The binder, an antibody Fv, covered a patch of strands and loops on a transposase family protein from Gordonia alkanivorans. Its heavy chain (HC) lay mainly over an acidic loop, while its light chain (LC) ran along the strand leading into that loop and reached a neighboring histidine-rich loop.

Target sequence: MLKIENLVVLGVGVEDDDDGQLLVVSVRAKRGQDSRCPHCRRRRPGYDRSHHPRRWRHLDLGGMRCYLQGHIGRVDCSLHGVVTEHVPWARPAAKMTRRFDDTVAWLAA

Starting design: VH: EVQLVESGGGLVQPGGSLRLSCAASGFAFNSLRIHWVRQAPGKGLEWVAYIRQKRFYISYADSVKGRFTISADTSKNTAYLQMNSLRAEDTAVYYCARGPYITYEGYSNAFAYWGQGTLVTVSS VL: DIQMTQSPSSLSASVGDRVTITCRASQSIGDYLAWYQQKPGKAPKLLIYSASYLQSGVPSRFSGSRSGTDFTLTISSLQPEDFATYYCQQYFLSPRRTFGQGTKVEIK

Structure prediction before any mutation:
């Protein structure tokens, strides 16, 4: 159960690494929320797309480590140039989801 | 360079036992994670067993559960498959395999690394 | 267990032909599917992972795609070194794995 607005769940898998099992949730932005400049939030022409999906660490789900996984690209913004598209579930360049970062900040307060 | 090398195959009678080894090198993770996959002559691939040494975990295919035991010696970076109560249908080339090194950008559990295989023949 | 049904069991083709091999999962497995090539006397070699991603060092004539629970491996222009047996593999609920029964690609 992901409580993140503006995303679509495409599938769920269970993987195993050196630290145990982990949940991988494949996602994309909702239609209309894709291909946006992260600065002005307006839709812009696509510039490219990554070959490999990117992962963001999310809050543990059911005691299992959880990652969101998705393909993102860059857009050609008339105001801000070629930039990585806005990702609804994460801040620019973040390795964790917005919910993960907000939870860590709350606990440190 | 990542390498996996199997050894210990041979001819054995039904009901007999044999221990296979899978020596791993080129991995720098202080943990051993190995799958065994077998292939009967002229047949397809069948997953057999798995060991993860860190946070110890073992899994077996139903066809070998109770007869095969997987173990590891991390000091030698080697996994073992102890095969007991062997049957004719266990005749196969046995491979060890694993996925690639995990980077924080992505992960794949597909088998990028395979050993050369070791033949086990169970025949009276 | 998740069953993988691969077709055809074998095919004959000439160098330069477009070859298509299919694999169907008995349930949804998302993109958790790999394709392997195996030549006689050799270990399998990973070609495609996550249904459509080309493994490093694999020629671009190989491609993979997914439609629901149906997966396809395509060789756009068959080369002499591509005569081999091909296997699909699901890895949806690690660590367990299930392979298709294989497709032998033979020279016509």

All structures were modelled, and every effect on binding was judged by computation rather than measured. Numbering is sequential along each chain, rather than following an antibody scheme. Binder residues carry HC or LC, and unprefixed residues are the target's.

## Round 1: LC G30I and F92Y

In the starting design, LC G30 in CDR-L1 had no lasting contact, and LC F92 in CDR-L3 formed a backbone-to-backbone hydrogen bond with V14. Mutating them to isoleucine and tyrosine improved predicted binding, and this variant became the current lead.

LC I30 rested against G11, and LC Y92 hydrogen-bonded to the V12 backbone. Glycine leaves a strand's backbone exposed, so added bulk and a hydroxyl could both have suited this surface, although their effects were not separated.

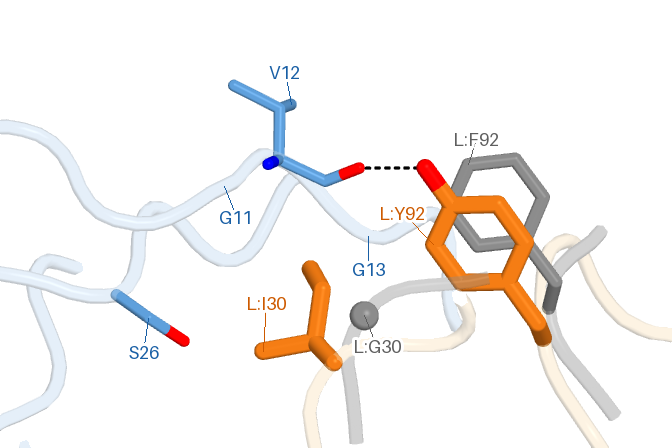
LC F92Y and G30I beside target G11, V12, G13 and S26, with old side chains gray, new ones orange and target residues blue. In every panel, a dashed line is a polar contact in that particular model; the text follows the consensus of the predictions, so the two can differ.

## Round 2: LC L54I

LC L54I altered a CDR-L2 leucine that only grazed H51. Predicted binding was unchanged, and the lead was kept. The isoleucine made no persistent contact, suggesting that this position lay too far out to matter much.

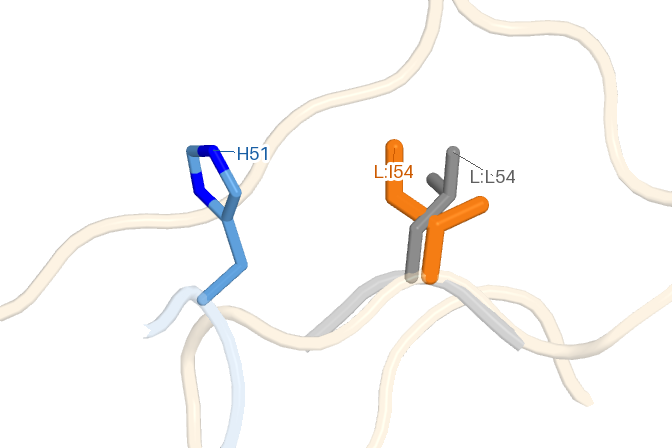
LC L54I near target H51.

## Round 3: HC T103N and LC L54V

HC T103N changed a CDR-H3 residue that brushed D17, while LC L54V revisited the leucine near H51. The variant ranked about level with the lead and was set aside. HC N103 merely skimmed Y67, and LC V54 had no stable partner, so little seemed to have been gained or lost.

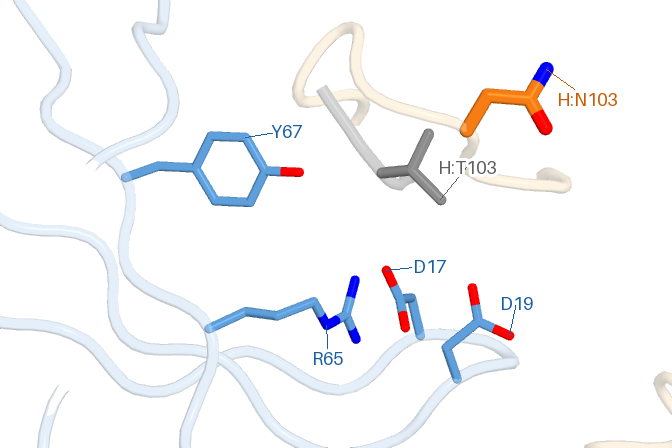
HC T103N with target D17, D19, R65 and Y67.

## Round 4: HC R52W and G106A, LC L54S and L93D

HC R52 in CDR-H2 formed a salt bridge with D16 and lay against G20. HC G106 and LC L54 lightly touched R55 and H51, respectively, and LC L93 contacted V14. Together, HC R52W, HC G106A, LC L54S and LC L93D were predicted to weaken binding greatly, and were discarded.

The complex could not be modelled reliably. Removing the salt bridge and placing a carboxylate beside the nonpolar V14 were both plausible causes.

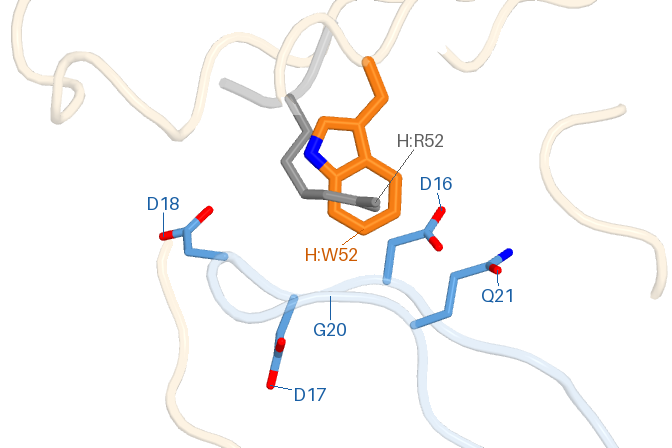
HC R52W with target D16, D17, D18, G20 and Q21.

## Round 5: LC Y32W

LC Y32W enlarged a CDR-L1 tyrosine that lay over G13 and E15 and hydrogen-bonded to E15. This mutation was superior by the score and entered the lead.

The tryptophan spread across G13, V14, E15 and V24. Its broader ring probably covered the strands more fully, outweighing the loss of the tyrosine's hydrogen bond and of contacts from LC L93 and LC S94 to V14.

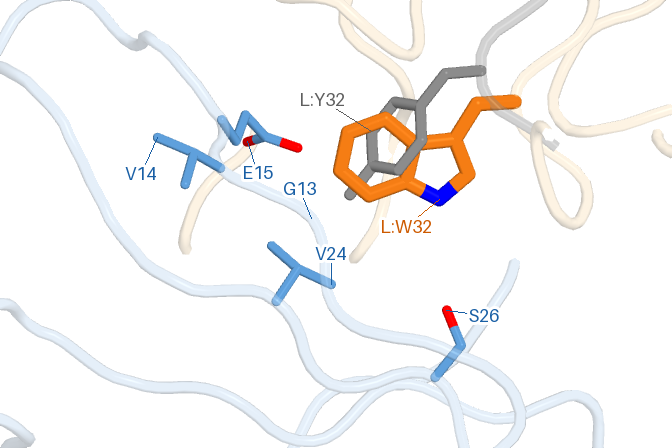
LC Y32W with target G13, V14, E15, V24 and S26.

## Round 6: HC Y101N and G106L, LC D31S and S52N

HC Y101N replaced a CDR-H3 tyrosine that touched D18 and hydrogen-bonded to D19, and HC G106L added bulk at the fringe of P53, R55 and Q69. LC D31S and LC S52N changed residues hydrogen-bonded to H71 and R49, respectively. Predicted binding was reduced, so the lead stood.

HC N101 hydrogen-bonded to D18, but HC L106 only grazed H52, and both new LC residues lacked steady partners. The lost bonds to H71 and R49 may have contributed.

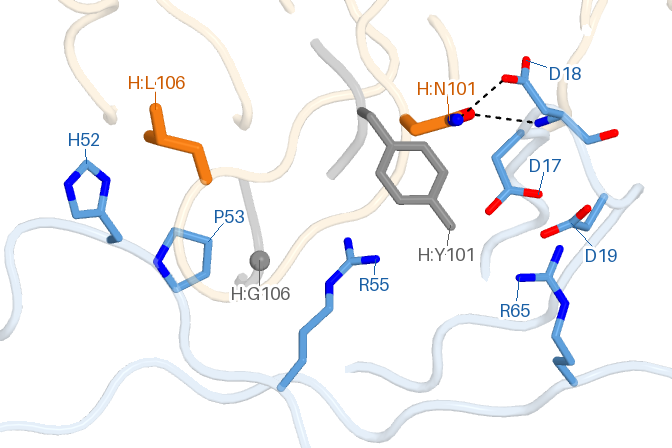
HC Y101N and G106L with target D17, D18, D19, H52, P53 and R55.

## Round 7: HC Y50V and LC W32K

HC Y50V removed a CDR-H2 ring that contacted and hydrogen-bonded to D16. LC W32K replaced the ring spanning G13, V14, E15 and V24. The pair ranked far worse and was dropped.

No trustworthy pose emerged. Valine cannot supply the hydroxyl that held D16, and lysine lacks a flat face, so the variant may have loosened both chains' footing at once.

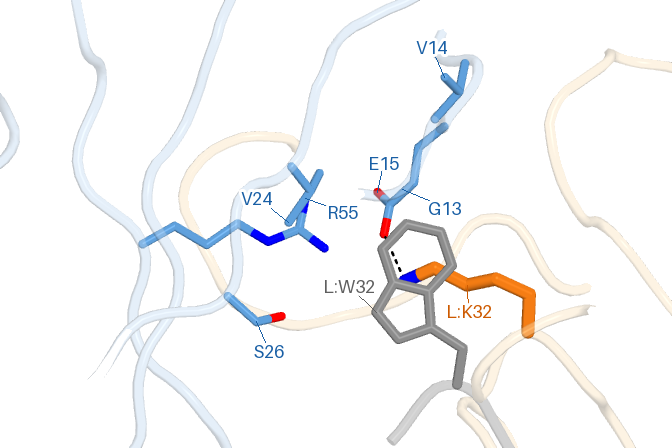
LC W32K with target G13, V14, E15, V24, S26 and R55.

## Round 8: HC Y101K and S108G

HC Y101K changed the tyrosine beside D18 and D19, and HC S108G trimmed a CDR-H3 serine with no regular contact. The combination was predicted to boost binding and became the current lead.

Direct contacts explained little: HC K101 just reached D18, and HC G108 brushed E15 and R55. Lysine may have complemented the acidic loop at a distance, or glycine may have let CDR-H3 settle differently. Elsewhere, LC W32 gained a hydrogen bond to E15, and LC Y92 nestled against V12 and G13.

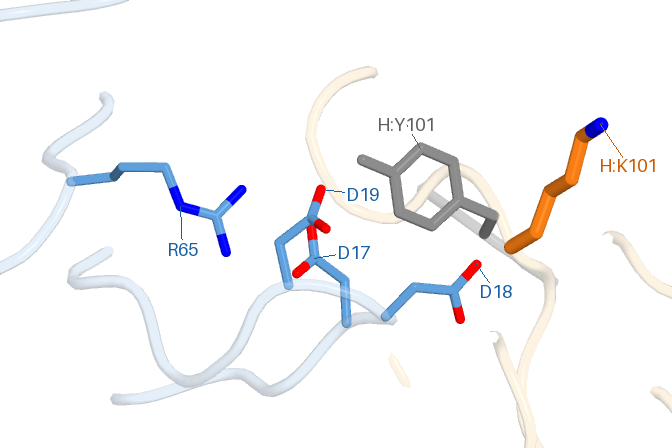
HC Y101K with target D17, D18, D19 and R65.

## Round 9: HC S31A

HC S31A removed the hydroxyl from a CDR-H1 serine resting on D18. It left predicted binding essentially the same and was not retained. Alanine kept the contact, implying that the hydroxyl had added little in this lead.

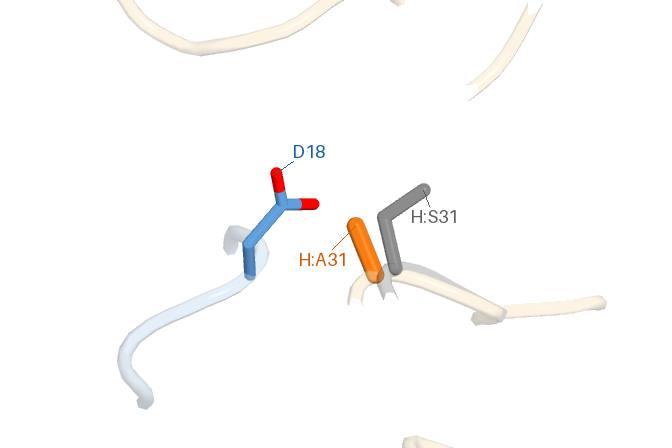
HC S31A beside target D18.

## Round 10: HC S31D and LC D31A

HC S31D put an aspartate at the same position against D18, while LC D31A removed the side chain bonded to H71. The result was markedly inferior by the score, and the lead remained.

The binder's placement became uncertain. Since alanine was tolerated at HC 31, repulsion from the acidic loop was a reasonable suspect, though losing the H71 bond could also have mattered.

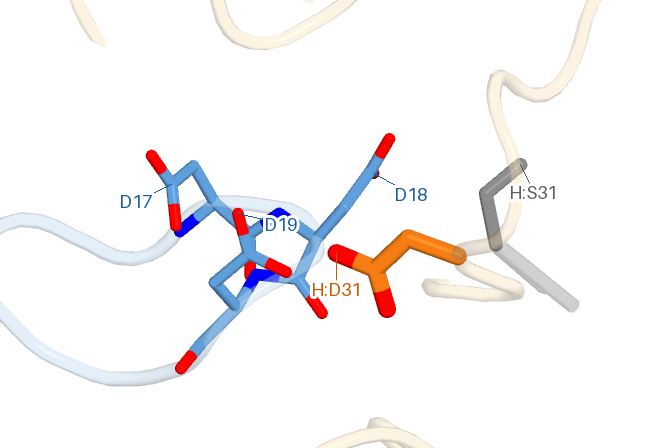
HC S31D, laid onto the earlier design's pose, with target D17, D18 and D19.

## Round 11: LC Y49H and Y91R

LC Y49H changed a framework tyrosine skirting H51, H52 and P53. LC Y91R changed a CDR-L3 tyrosine in faint contact with V14 and E15. These mutations were predicted to diminish binding and were not kept.

LC H49 only skimmed P53. LC R91 formed a salt bridge with E15 but also approached the positive R55, and LC W32 lost its bond to E15. Those costs may have outweighed the new charge pair.

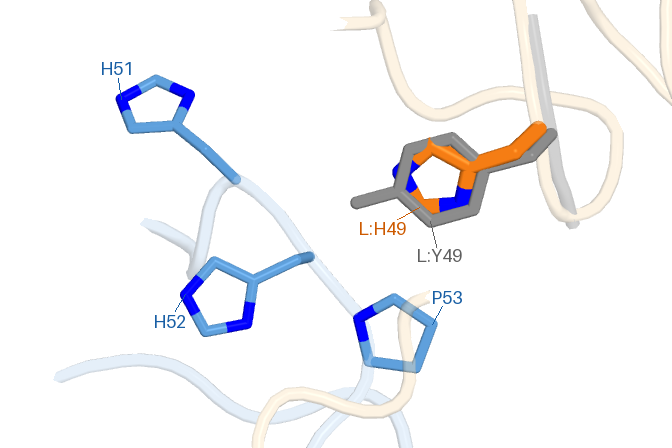
LC Y49H with target H51, H52 and P53.

## Round 12: HC Y104F and E105S, LC D31N and Y91E

In CDR-H3, HC Y104F altered a ring lying against Y67, and HC E105S altered a residue whose backbone bonded to H52. LC D31N neutralized the partner of H71, and LC Y91E added negative charge near V14 and E15. Predicted binding was sharply reduced, and the set was rejected.

Without a dependable model of the complex, the cause stayed open. Repulsion between LC E91 and E15 was one possibility, and a weakened link to H71 was another.

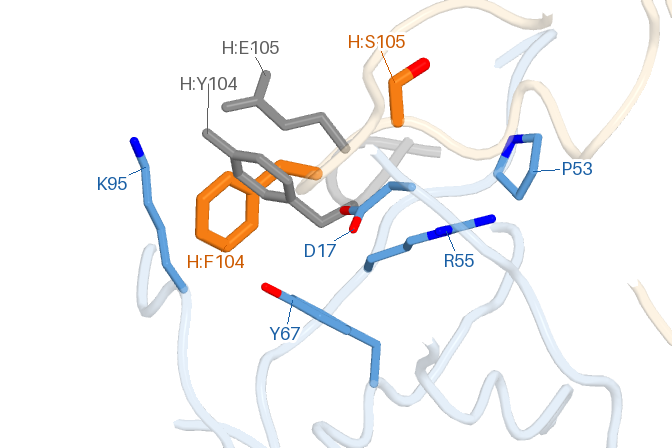
HC Y104F and E105S with target D17, P53, R55, Y67 and K95.

## Round 13: HC S31N, R55H and R98Q, LC S50Y

HC S31N changed the serine on D18, HC R55H an arginine grazing D19, and HC R98Q an arginine salt-bridged to D18. LC S50Y enlarged a CDR-L2 serine that scarcely reached P53. This variant ranked better and took over as the current lead.

HC N31 hydrogen-bonded to D18 and HC H55 leaned on D19, while HC Q98 made no steady contact. LC Y50 lay against P53 and Q69 and hydrogen-bonded to both E15 and R55. A neutral hydroxyl can serve opposite charges, which may have suited this spot, but no mutation here was tested alone.

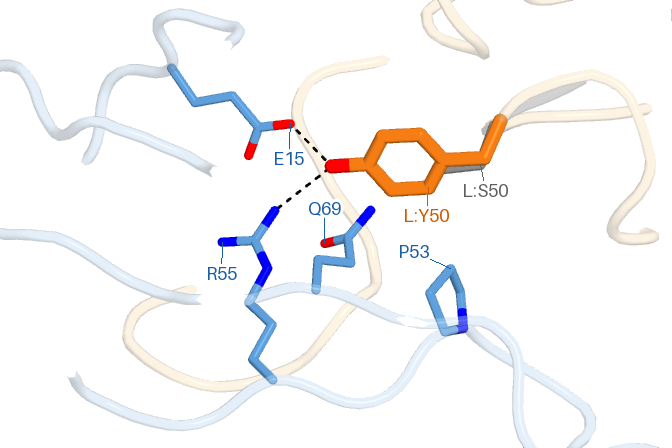
LC S50Y with target E15, P53, R55 and Q69.

## Round 14: HC N31Q and LC I30F

HC N31Q lengthened the amide bonded to D18, and LC I30F enlarged the residue on G11. Predicted binding held steady, so neither was adopted. LC F30 extended to V12, but HC Q31 touched D18 without a hydrogen bond, and the bonds from LC D31 to H71 and LC S52 to R49 disappeared. Gains and losses may have cancelled.

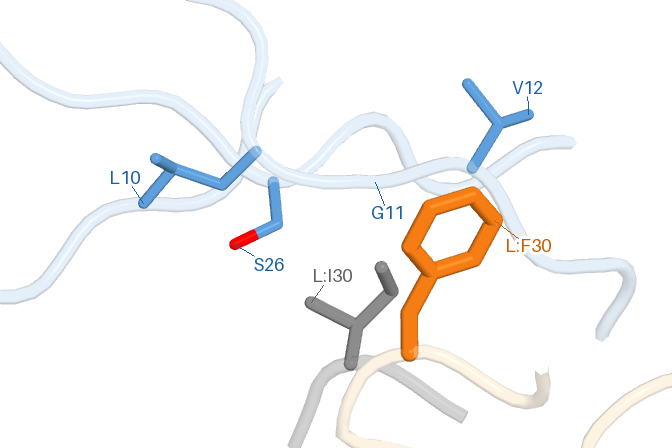
LC I30F with target L10, G11, V12 and S26.

## Round 15: HC N109R and LC W32S

HC N109R replaced a CDR-H3 asparagine that touched E15 and bonded to the D16 backbone. LC W32S removed the ring that now covered G13, V24 and S26 and bonded to E15. The variant was comparable by the score, and the lead was retained.

LC S32 had no lasting contact, while HC R109 formed a salt bridge with E15, close to R55. That bridge, or new contacts from HC T103 to L22 and Y67, may have compensated for the missing ring.

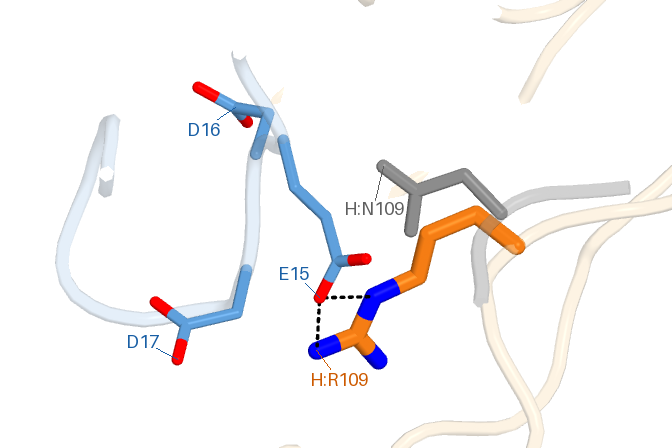
HC N109R with target E15, D16 and D17.

## Round 16: LC W32Y and Y92F

LC W32Y and LC Y92F restored two starting residues. The tryptophan had covered G13, V24 and S26 and bonded to E15, while the tyrosine had lain on V12 and G13 and bonded to the V12 and V14 backbones. The reversion was predicted to weaken binding and was not carried forward.

LC Y32 held G13 and E15 but missed V24 and S26, LC F92 touched only G13, and LC Y50 lost its bonds to E15 and R55. Thinner coverage and lost hydrogen bonds probably shared the blame.

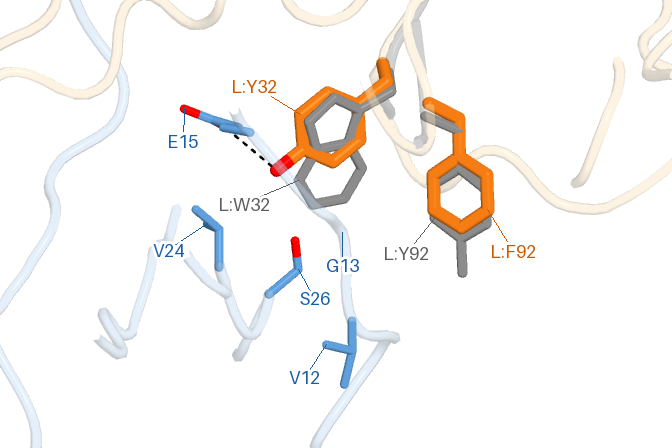
LC W32Y and Y92F with target V12, G13, E15, V24 and S26.

## The final design and the target's preferences

The best design was the lead from round 13, which ranked far better than the start and had a confidently predicted interface. It carried HC S31N, R55H, R98Q, Y101K and S108G, with LC G30I, Y32W, S50Y and F92Y.

Final design: VH: EVQLVESGGGLVQPGGSLRLSCAASGFAFNNLRIHWVRQAPGKGLEWVAYIRQKHFYISYADSVKGRFTISADTSKNTAYLQMNSLRAEDTAVYYCAQGPKITYEGYGNAFAYWGQGTLVTVSS VL: DIQMTQSPSSLSASVGDRVTITCRASQSIIDWLAWYQQKPGKAPKLLIYYASYLQSGVPSRFSGSRSGTDFTLTISSLQPEDFATYYCQQYYLSPRRTFGQGTKVEIK

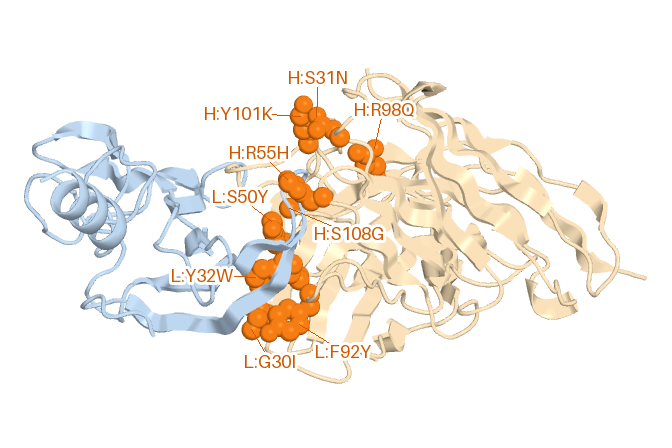
The final complex, with the target pale blue, the binder pale orange and side chains that differ from the start as orange spheres.

Along the G11–E15 strand, the predictions favored broad side chains and backbone hydrogen bonds: a hydrophobic residue at LC 30, tyrosine at LC 92 and tryptophan at LC 32. Only the tryptophan's benefit was isolated, and even it could be replaced in the company of HC N109R.

At the D16–D19 loop, they favored positive charges and hydrogen-bond donors, with HC R33, Y50, R52 and K54 carrying the interface and a neutral residue at HC 31. On the other flank, the preferred design placed LC Y50 between E15 and R55, spread LC Y53 over the histidine-rich loop, and kept LC D31 and LC S52 as polar partners for H71 and R49.

The predictions argued against new carboxylates near V14, E15 or D18, against arginine at LC 91, and against removing the HC side chains that held D16. Each of these warnings came from combined mutations and so remained an inference.